# A nanobody against a cyclic nucleotide-binding protein

The target is a cyclic nucleotide-binding domain-containing protein from the rotifer Rotaria, possibly just one domain of it. The site is a helical surface that mixes charged, polar and nonpolar side chains. The binder is a nanobody, numbered sequentially rather than by an antibody scheme.

Target: MIEIHKVNLCSYSSSIWFKLIQPRTATVRATTDGKLWSIDRDTFSTLTVSFAIKQREKYLKFLHTVNFIQTFYARGWLSENRLQDLADALRPRYYVANQIVIKQDDTDAYEMFFIEYGSVKVTRQETDRTIRELKILGVGTCFGELALLENRPRYATVTALEECRLATLDAKSFENLLGFELKTKLKEFVDKEYATGTLDDAPKNKN

Starting nanobody: QVQLQESGGGLVQPGGSLRLSCAASGTTSSLKYMGWYRQAPGKERELVASINADDFTPYAESVEGRFTISRDNVKNTLYLQMNSLKPEDTAMYYCRDLLTLSWGQGTQVTVSS

Modelled complex:
Amino acid sequence: MIEIHKVNLCSYSSSIWFKLIQPRTATVRATTDGKLWSIDRDTFSTLTVSFAIKQREKYLKFLHTVNFIQTFYARGWLSENRLQDLADALRPRYYVANQIVIKQDDTDAYEMFFIEYGSVKVTRQETDRTIRELKILGVGTCFGELALLENRPRYATVTALEECRLATLDAKSFENLLGFELKTKLKEFVDKEYATGTLDDAPKNKN
Amino acid sequence: QVQLQESGGGLVQPGGSLRLSCAASGTTSSLKYMGWYRQAPGKERELVASINADDFTPYAESVEGRFTISRDNVKNTLYLQMNSLKPEDTAMYYCRDLLTLSWGQGTQVTVSS
């Protein structure tokens, strides 16, 4: 019979379990002979921190390739510390060709996306039901920000053209990291980008 | 491994011009995402200008219109053309490869009368 007094993440059957944050709530008894792997709390914490540092560096390098990020950073509107916080908030999301990432008119707009790998097509169904291709977006660009900036339904459908790796930023992190002034500047940047092209991904204010 | 060496700094009078160079070696055709930074005494290092693979070149407001970042992929060299220099531009200037997060050694620019 083997009684475990520490958090252990190993098993001969290669199962994975939760880390234990509280005093142990149960006794675990072996029913057969076996071998276990163990990891102490300090080692587990060290590995977790090392993983987070590597993820931060990966996303920090990626963010340096995103035009509006570099603009805000160069202008001093986005500090080095805030850029690192942004890198910590990004999460990976994977898509296959023809998979819909954002659906036009969805009201549950909880995140924006950055393209780490692959490309996407932006389309809008107009009131006469015709579908217009607005833009093709590649690595180092973002989308889905408009709904977060203006608290409105998704403006367009975004579909993966190939295998894509996206970095996502949820609405809470967006609000916490950008704040009112940076959101205003992002809106101006987005409006300026579309003023120079043939795509109209941002609706004009009408009143 | 990317290695970066800046040159072209020096002493110049207000209103003068300098051109900084940053020679890159190692895994090099990667001048795709580069930046110029500066650090004045007692201040934090700040981004002055950057350039991406598509020649997008954002600038700090304090230098926009006066500084121009460029690259020569044949010579594997990054440049910063600095015109209409002011005493406030006095700093150590560094180039950085933004894809490897590697720094150069720096070159001093001093603007004084």

Every structure and every change in binding described here comes from computation, not measurement. Each variant is compared with its parent, the best design up to that point.

## CDR2 beside the target's Asn67

The first swap is phenylalanine 56 to tryptophan, in the binder's CDR2 loop, where the original ring rests against the target's Asn67. By the model's reckoning, the variant is a stronger binder than its parent. Tryptophan keeps that contact and also reaches the target's Phe189, so its larger ring probably buries more surface. This variant becomes the parent.

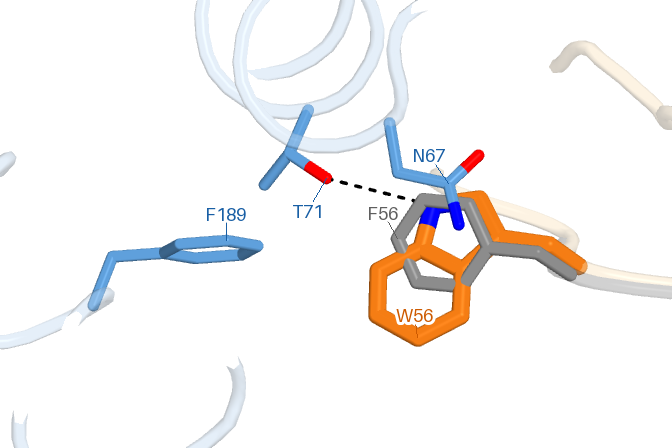
Phenylalanine 56 to tryptophan near the target's Asn67, Thr71 and Phe189, with the old side chain gray, the new one orange and target residues blue. Each close-up shows one of several predicted models, with close polar atoms joined by dashes; some don't hold up in repeat predictions, and the text doesn't count them.

## CDR3 along the target's Lys61 and His64

Threonine 100 to isoleucine changes a CDR3 residue that only grazes the target's Lys61. The predicted verdict is a severely impaired binder. The model finds no reliable placement for it. So light a contact does not explain the loss, though a purely hydrophobic side chain may suit this spot poorly.

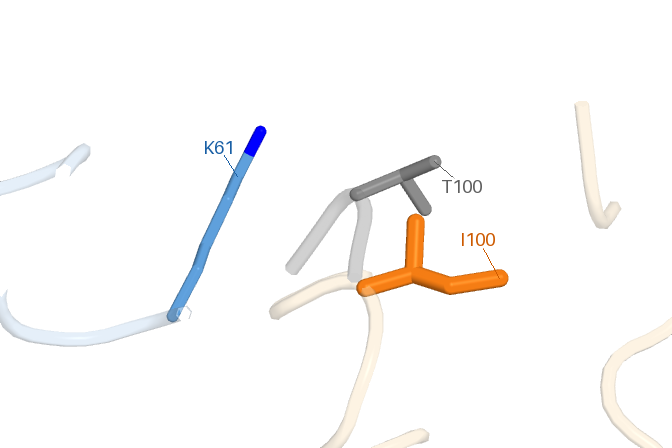
Threonine 100 to isoleucine beside the target's Lys61.

The next variant pairs arginine 96 to proline with leucine 101 to phenylalanine. Arg96 brushes the target's His64, Tyr73 and Glu80, while Leu101 lies against its Lys61. Relative to the parent, the pair is predicted to strongly disfavor complex formation. No dependable binding geometry emerges. Proline could distort the base of the loop and phenylalanine could crowd the helix, but this variant cannot separate the two.

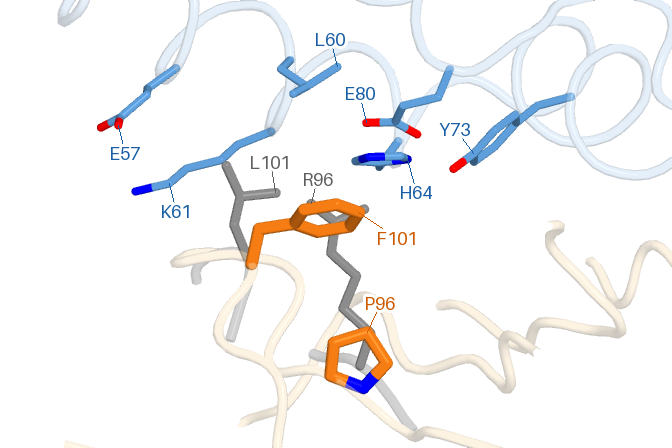
Arginine 96 to proline and leucine 101 to phenylalanine, laid onto the parent's pose near the target's Lys61, His64, Tyr73 and Glu80.

Leucine 99 to aspartate replaces a side chain in faint contact with the target's Lys61 and Thr65. The modelled grip loosens sharply, and the nanobody's position becomes uncertain. A nearby lysine evidently does not guarantee a useful salt bridge, perhaps because a carboxylate is costly to strip of water.

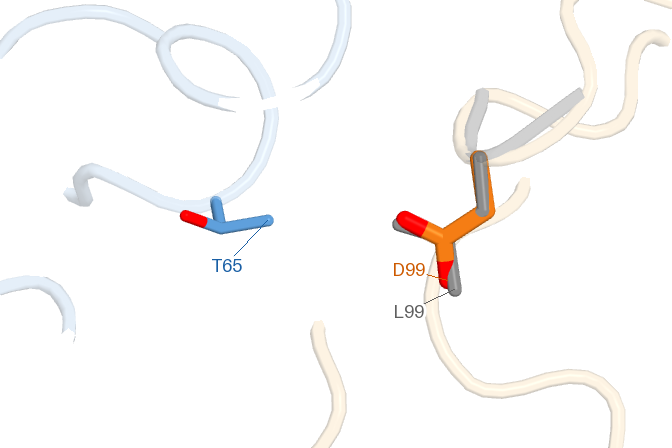
Leucine 99 to aspartate, laid onto the parent's pose beside the target's Thr65.

Arginine 96 to histidine revisits the light contacts with the target's His64, Tyr73 and Glu80. If this swap is made, predicted binding is far poorer. No convincing complex forms in the model. Histidine is shorter and mostly neutral, so arginine's reach or its charge near Glu80 may matter.

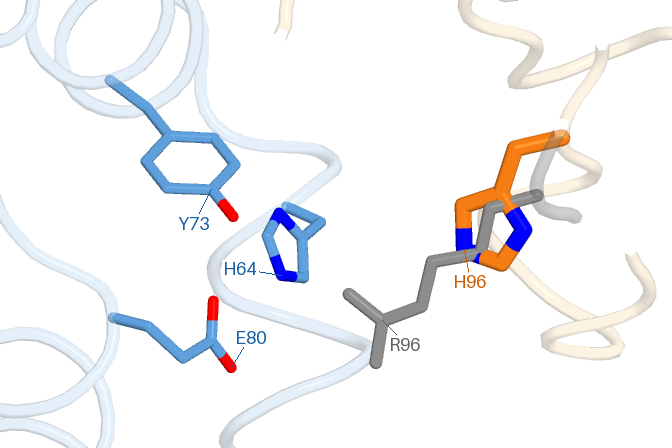
Arginine 96 to histidine near the target's His64, Tyr73 and Glu80.

## CDR2 and the target's Asn67 and Gln70

Aspartate 54 to tyrosine alters a CDR2 residue with no persistent partner on the target. The computed effect on binding is highly detrimental, leaving the docking unresolved. Contacts offer no explanation, but aspartate often stabilizes turns and may help shape this loop.

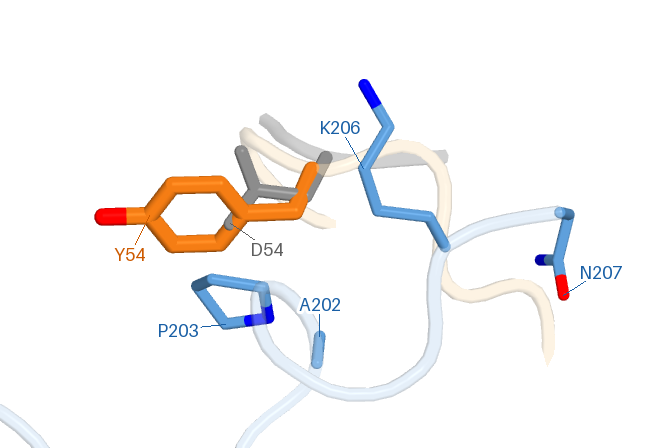
Aspartate 54 to tyrosine near the target's Ala202, Pro203, Lys206 and Asn207.

Asparagine 52 to arginine replaces a side chain that hydrogen-bonds to the target's Asn67. The model rates this variant a much weaker binder than the parent. Arginine still bonds to Asn67 and also leans on the target's Gln70, but the binder's Trp56 loses Asn67 and its Pro58 loses Gln70. The longer side chain seems to gain contact at its neighbors' expense.

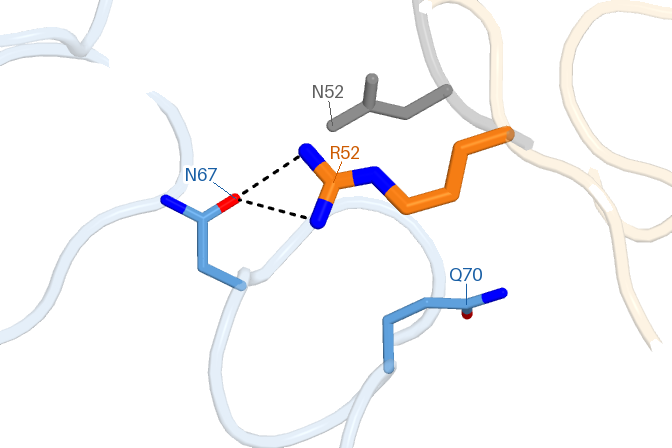
Asparagine 52 to arginine beside the target's Asn67 and Gln70.

Serine 50 to phenylalanine comes together with aspartate 54 to serine. Ser50 hydrogen-bonds to the target's Gln70, whereas Asp54 has no lasting contact. The computed verdict is an impaired binder.

The nanobody shifts: Phe50 presses against Gln70, Ser54 bonds to the backbone of the target's Lys204, and Trp56 meets the target's Pro203. Meanwhile Asn52 and Trp56 both let go of Asn67, and Pro58 leaves Gln70. The new contacts apparently fail to repay those losses, though neither swap can be blamed individually.

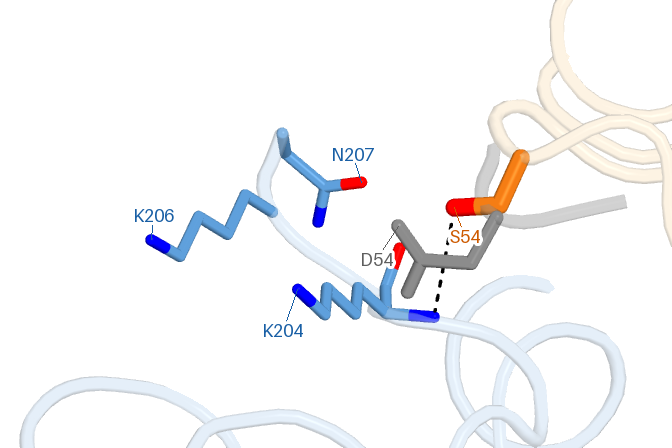
Aspartate 54 to serine near the target's Lys204, Lys206 and Asn207.

## Contacts and margins of the two loops

Leucine 101 to phenylalanine now appears alone, at the CDR3 contact with the target's Lys61. It is predicted to strongly disfavor association, with no trustworthy pose. A rigid ring may fit the lysine's aliphatic stem less well than leucine does. This swap could by itself account for the earlier result with Pro96.

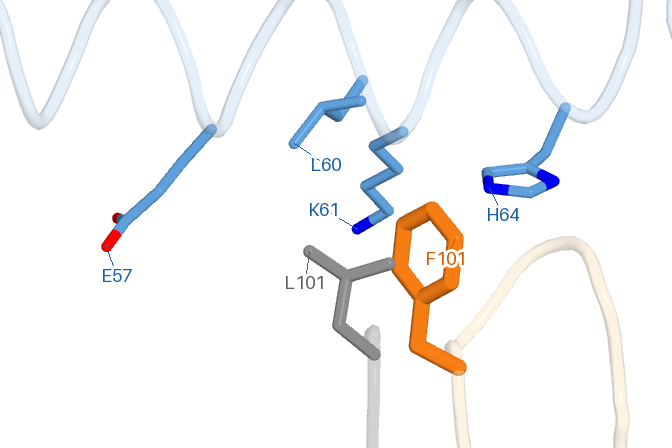
Leucine 101 to phenylalanine among the target's Glu57, Leu60, Lys61 and His64.

Asparagine 52 to alanine removes the amide that bonds to the target's Asn67. The predicted grip loosens greatly, and the model cannot settle on a complex. Together with the arginine variant, this suggests that the position needs both hydrogen bonding and a compact shape.

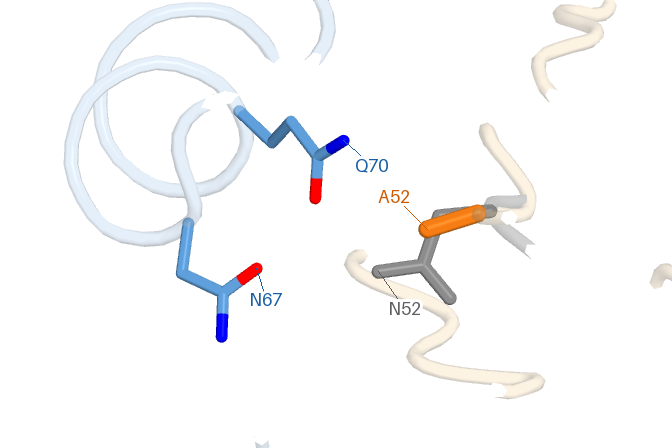
Asparagine 52 to alanine beside the target's Asn67 and Gln70.

Tryptophan 56 to histidine is combined with proline 58 to serine. Trp56 touches the target's Asn67 and Phe189, and Pro58 sits against its Gln70, Thr71 and Ala74. With both swaps made, binding is expected to be much poorer. The interface is no longer well defined. Both replacements are more polar, and serine also frees the backbone, so lost nonpolar contact or lost rigidity could be responsible.

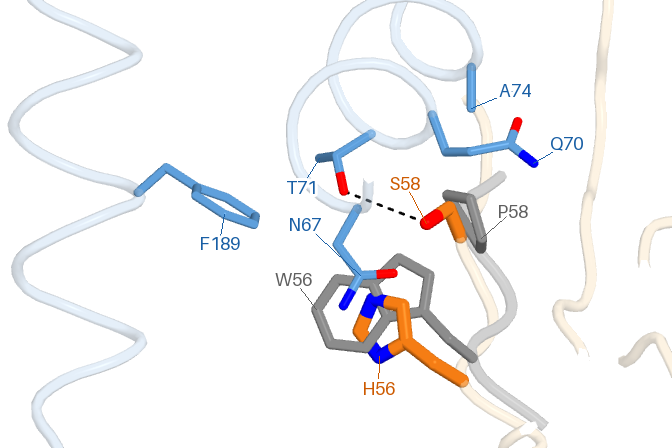
Tryptophan 56 to histidine and proline 58 to serine near the target's Asn67, Gln70, Thr71, Ala74 and Phe189.

Another variant joins aspartate 54 to glutamine with leucine 99 to glutamine. Asp54 has no regular partner, and Leu99 skims the target's Lys61 and Thr65. The modelled effect on binding is detrimental. Gln54 finds no partner either, and Gln99 keeps only the faint touch on Lys61. The loss is milder than with Asp99, which hints that a neutral group is less disruptive there, although the second swap clouds the comparison.

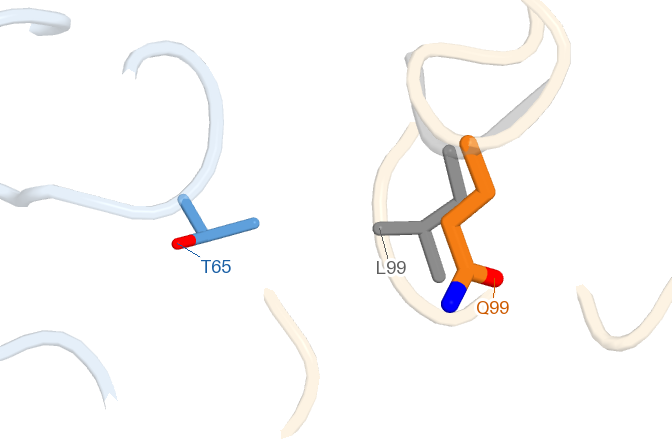
Leucine 99 to glutamine beside the target's Thr65.

Threonine 100 to histidine returns to the glancing contact with the target's Lys61. By the model's estimate, the variant is about as good a binder as the parent, which stays in place. Histidine makes the same light contact. Since isoleucine fares so badly, polarity may count for more than size here.

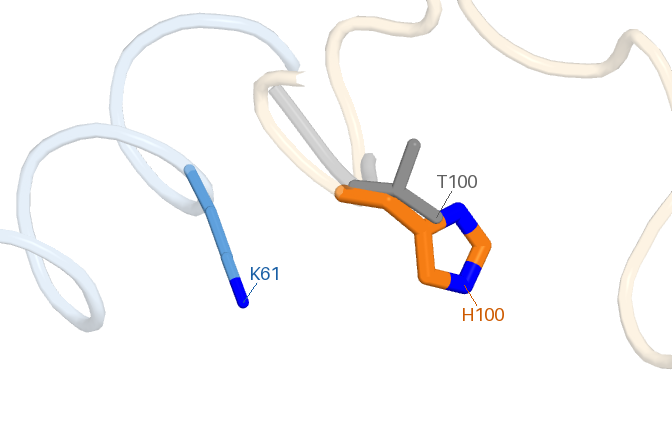
Threonine 100 to histidine beside the target's Lys61.

Aspartate 54 to leucine again changes the CDR2 residue that lacks a steady target contact. The predicted verdict is a badly impaired binder, with no credible docking. Leucine resembles aspartate in shape, so the loss of charge or hydrogen bonding is a likelier cause than bulk.

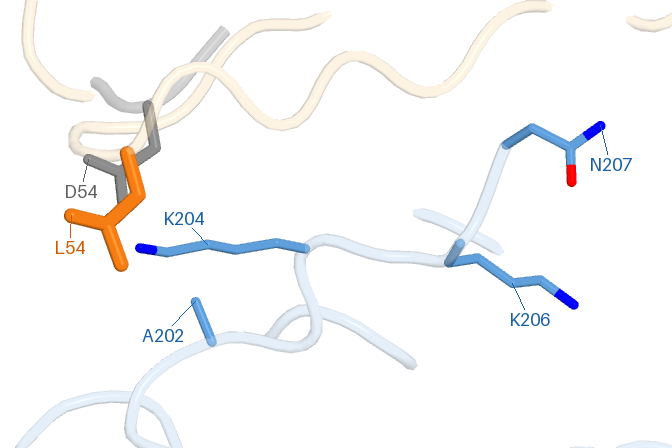
Aspartate 54 to leucine near the target's Ala202, Lys204, Lys206 and Asn207.

## CDR2 and the CDR3 contact with the target's His64

Aspartate 54 to tyrosine recurs, now with leucine 98 to asparagine. Asp54 holds no target residue, while Leu98 rests on the target's His64. Relative to the parent, the pair seems in the model to heavily disfavor binding. Its placement is unreliable. Tyr54 alone already does this, so little can be learned about Asn98.

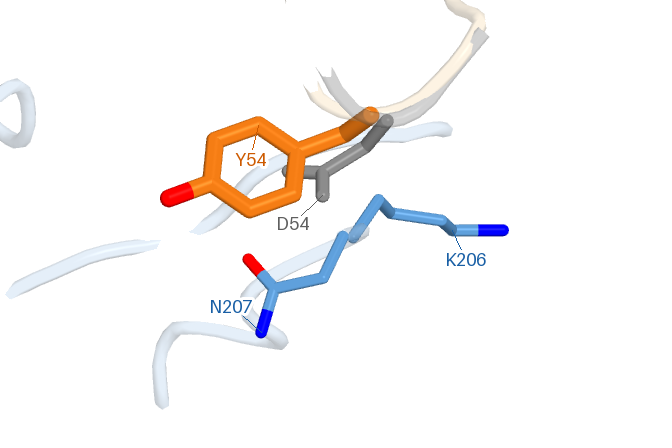
Aspartate 54 to tyrosine, laid onto the parent's pose near the target's Lys206 and Asn207.

Tryptophan 56 to leucine is paired with leucine 98 to phenylalanine. Trp56 spans the target's Asn67 and Phe189, and Leu98 contacts its His64. The predicted grip tightens greatly.

Leu56 keeps Asn67 but gives up Phe189, while Phe98 lies against both His64 and the target's Gln70. Elsewhere, the backbone of the binder's Tyr59 gains a hydrogen bond to the target's Arg75, and Pro58 leaves Gln70. A broader ring in CDR3 and a smaller side chain in CDR2 may let the nanobody seat better, but neither swap is tested alone. Both are carried forward.

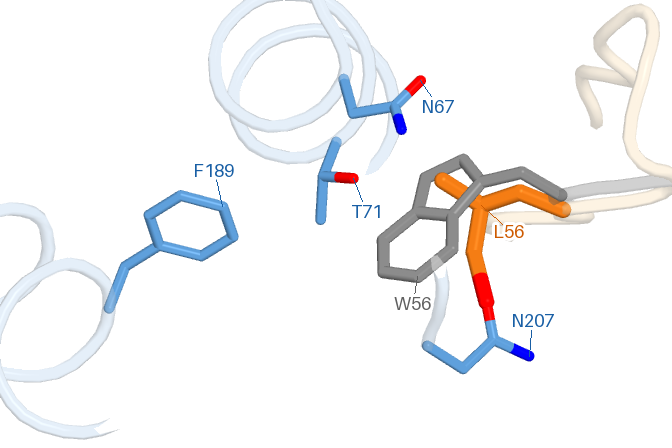
Tryptophan 56 to leucine near the target's Asn67, Thr71, Phe189 and Asn207.

## The whole interface

This last variant is the best design overall. It differs from the start only at Leu56 and Phe98, and is predicted to bind far better, with a confidently modelled interface.

Final nanobody: QVQLQESGGGLVQPGGSLRLSCAASGTTSSLKYMGWYRQAPGKERELVASINADDLTPYAESVEGRFTISRDNVKNTLYLQMNSLKPEDTAMYYCRDFLTLSWGQGTQVTVSS

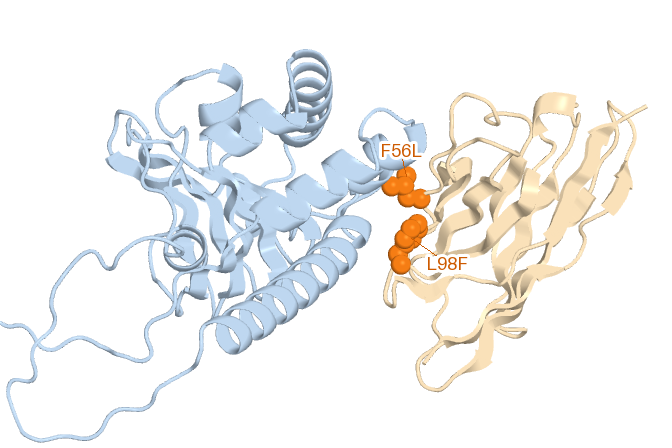
The final complex, with the target pale blue, the binder pale orange and the side chains that differ from the start as orange spheres.

The predictions favor a binder that covers the target's helices from Glu57 to Arg75. In CDR3, that means leucine at 101 against the target's Glu57 and Lys61, and phenylalanine at 98 against its His64 and Gln70, the latter supported only in company with Leu56. In CDR2, they favor compact polar residues, with Ser50 bonding to the target's Gln70 and Asn52 to its Asn67. A hydrophobic residue at 56 covers Asn67, and reaching Phe189 is optional. Pro58 rests on the target's Thr71 and Ala74.

Positions that are never varied complete the interface. The binder's Tyr33 meets Thr65, Tyr37 hydrogen-bonds to Tyr73, and Leu47 covers Tyr73 and Ala74. The target's Arg75 is held by the Tyr59 backbone and a salt bridge from the binder's Glu64.

The predictions also favor keeping the binder's Asp54, Arg96 and Leu99, and a polar residue at 100, although these touch the target little or not at all. They argue against tyrosine or leucine at 54, alanine or arginine at 52, histidine at 96, aspartate at 99, isoleucine at 100 and phenylalanine at 101, and against gaining new contacts at the cost of the CDR2 hold on Asn67.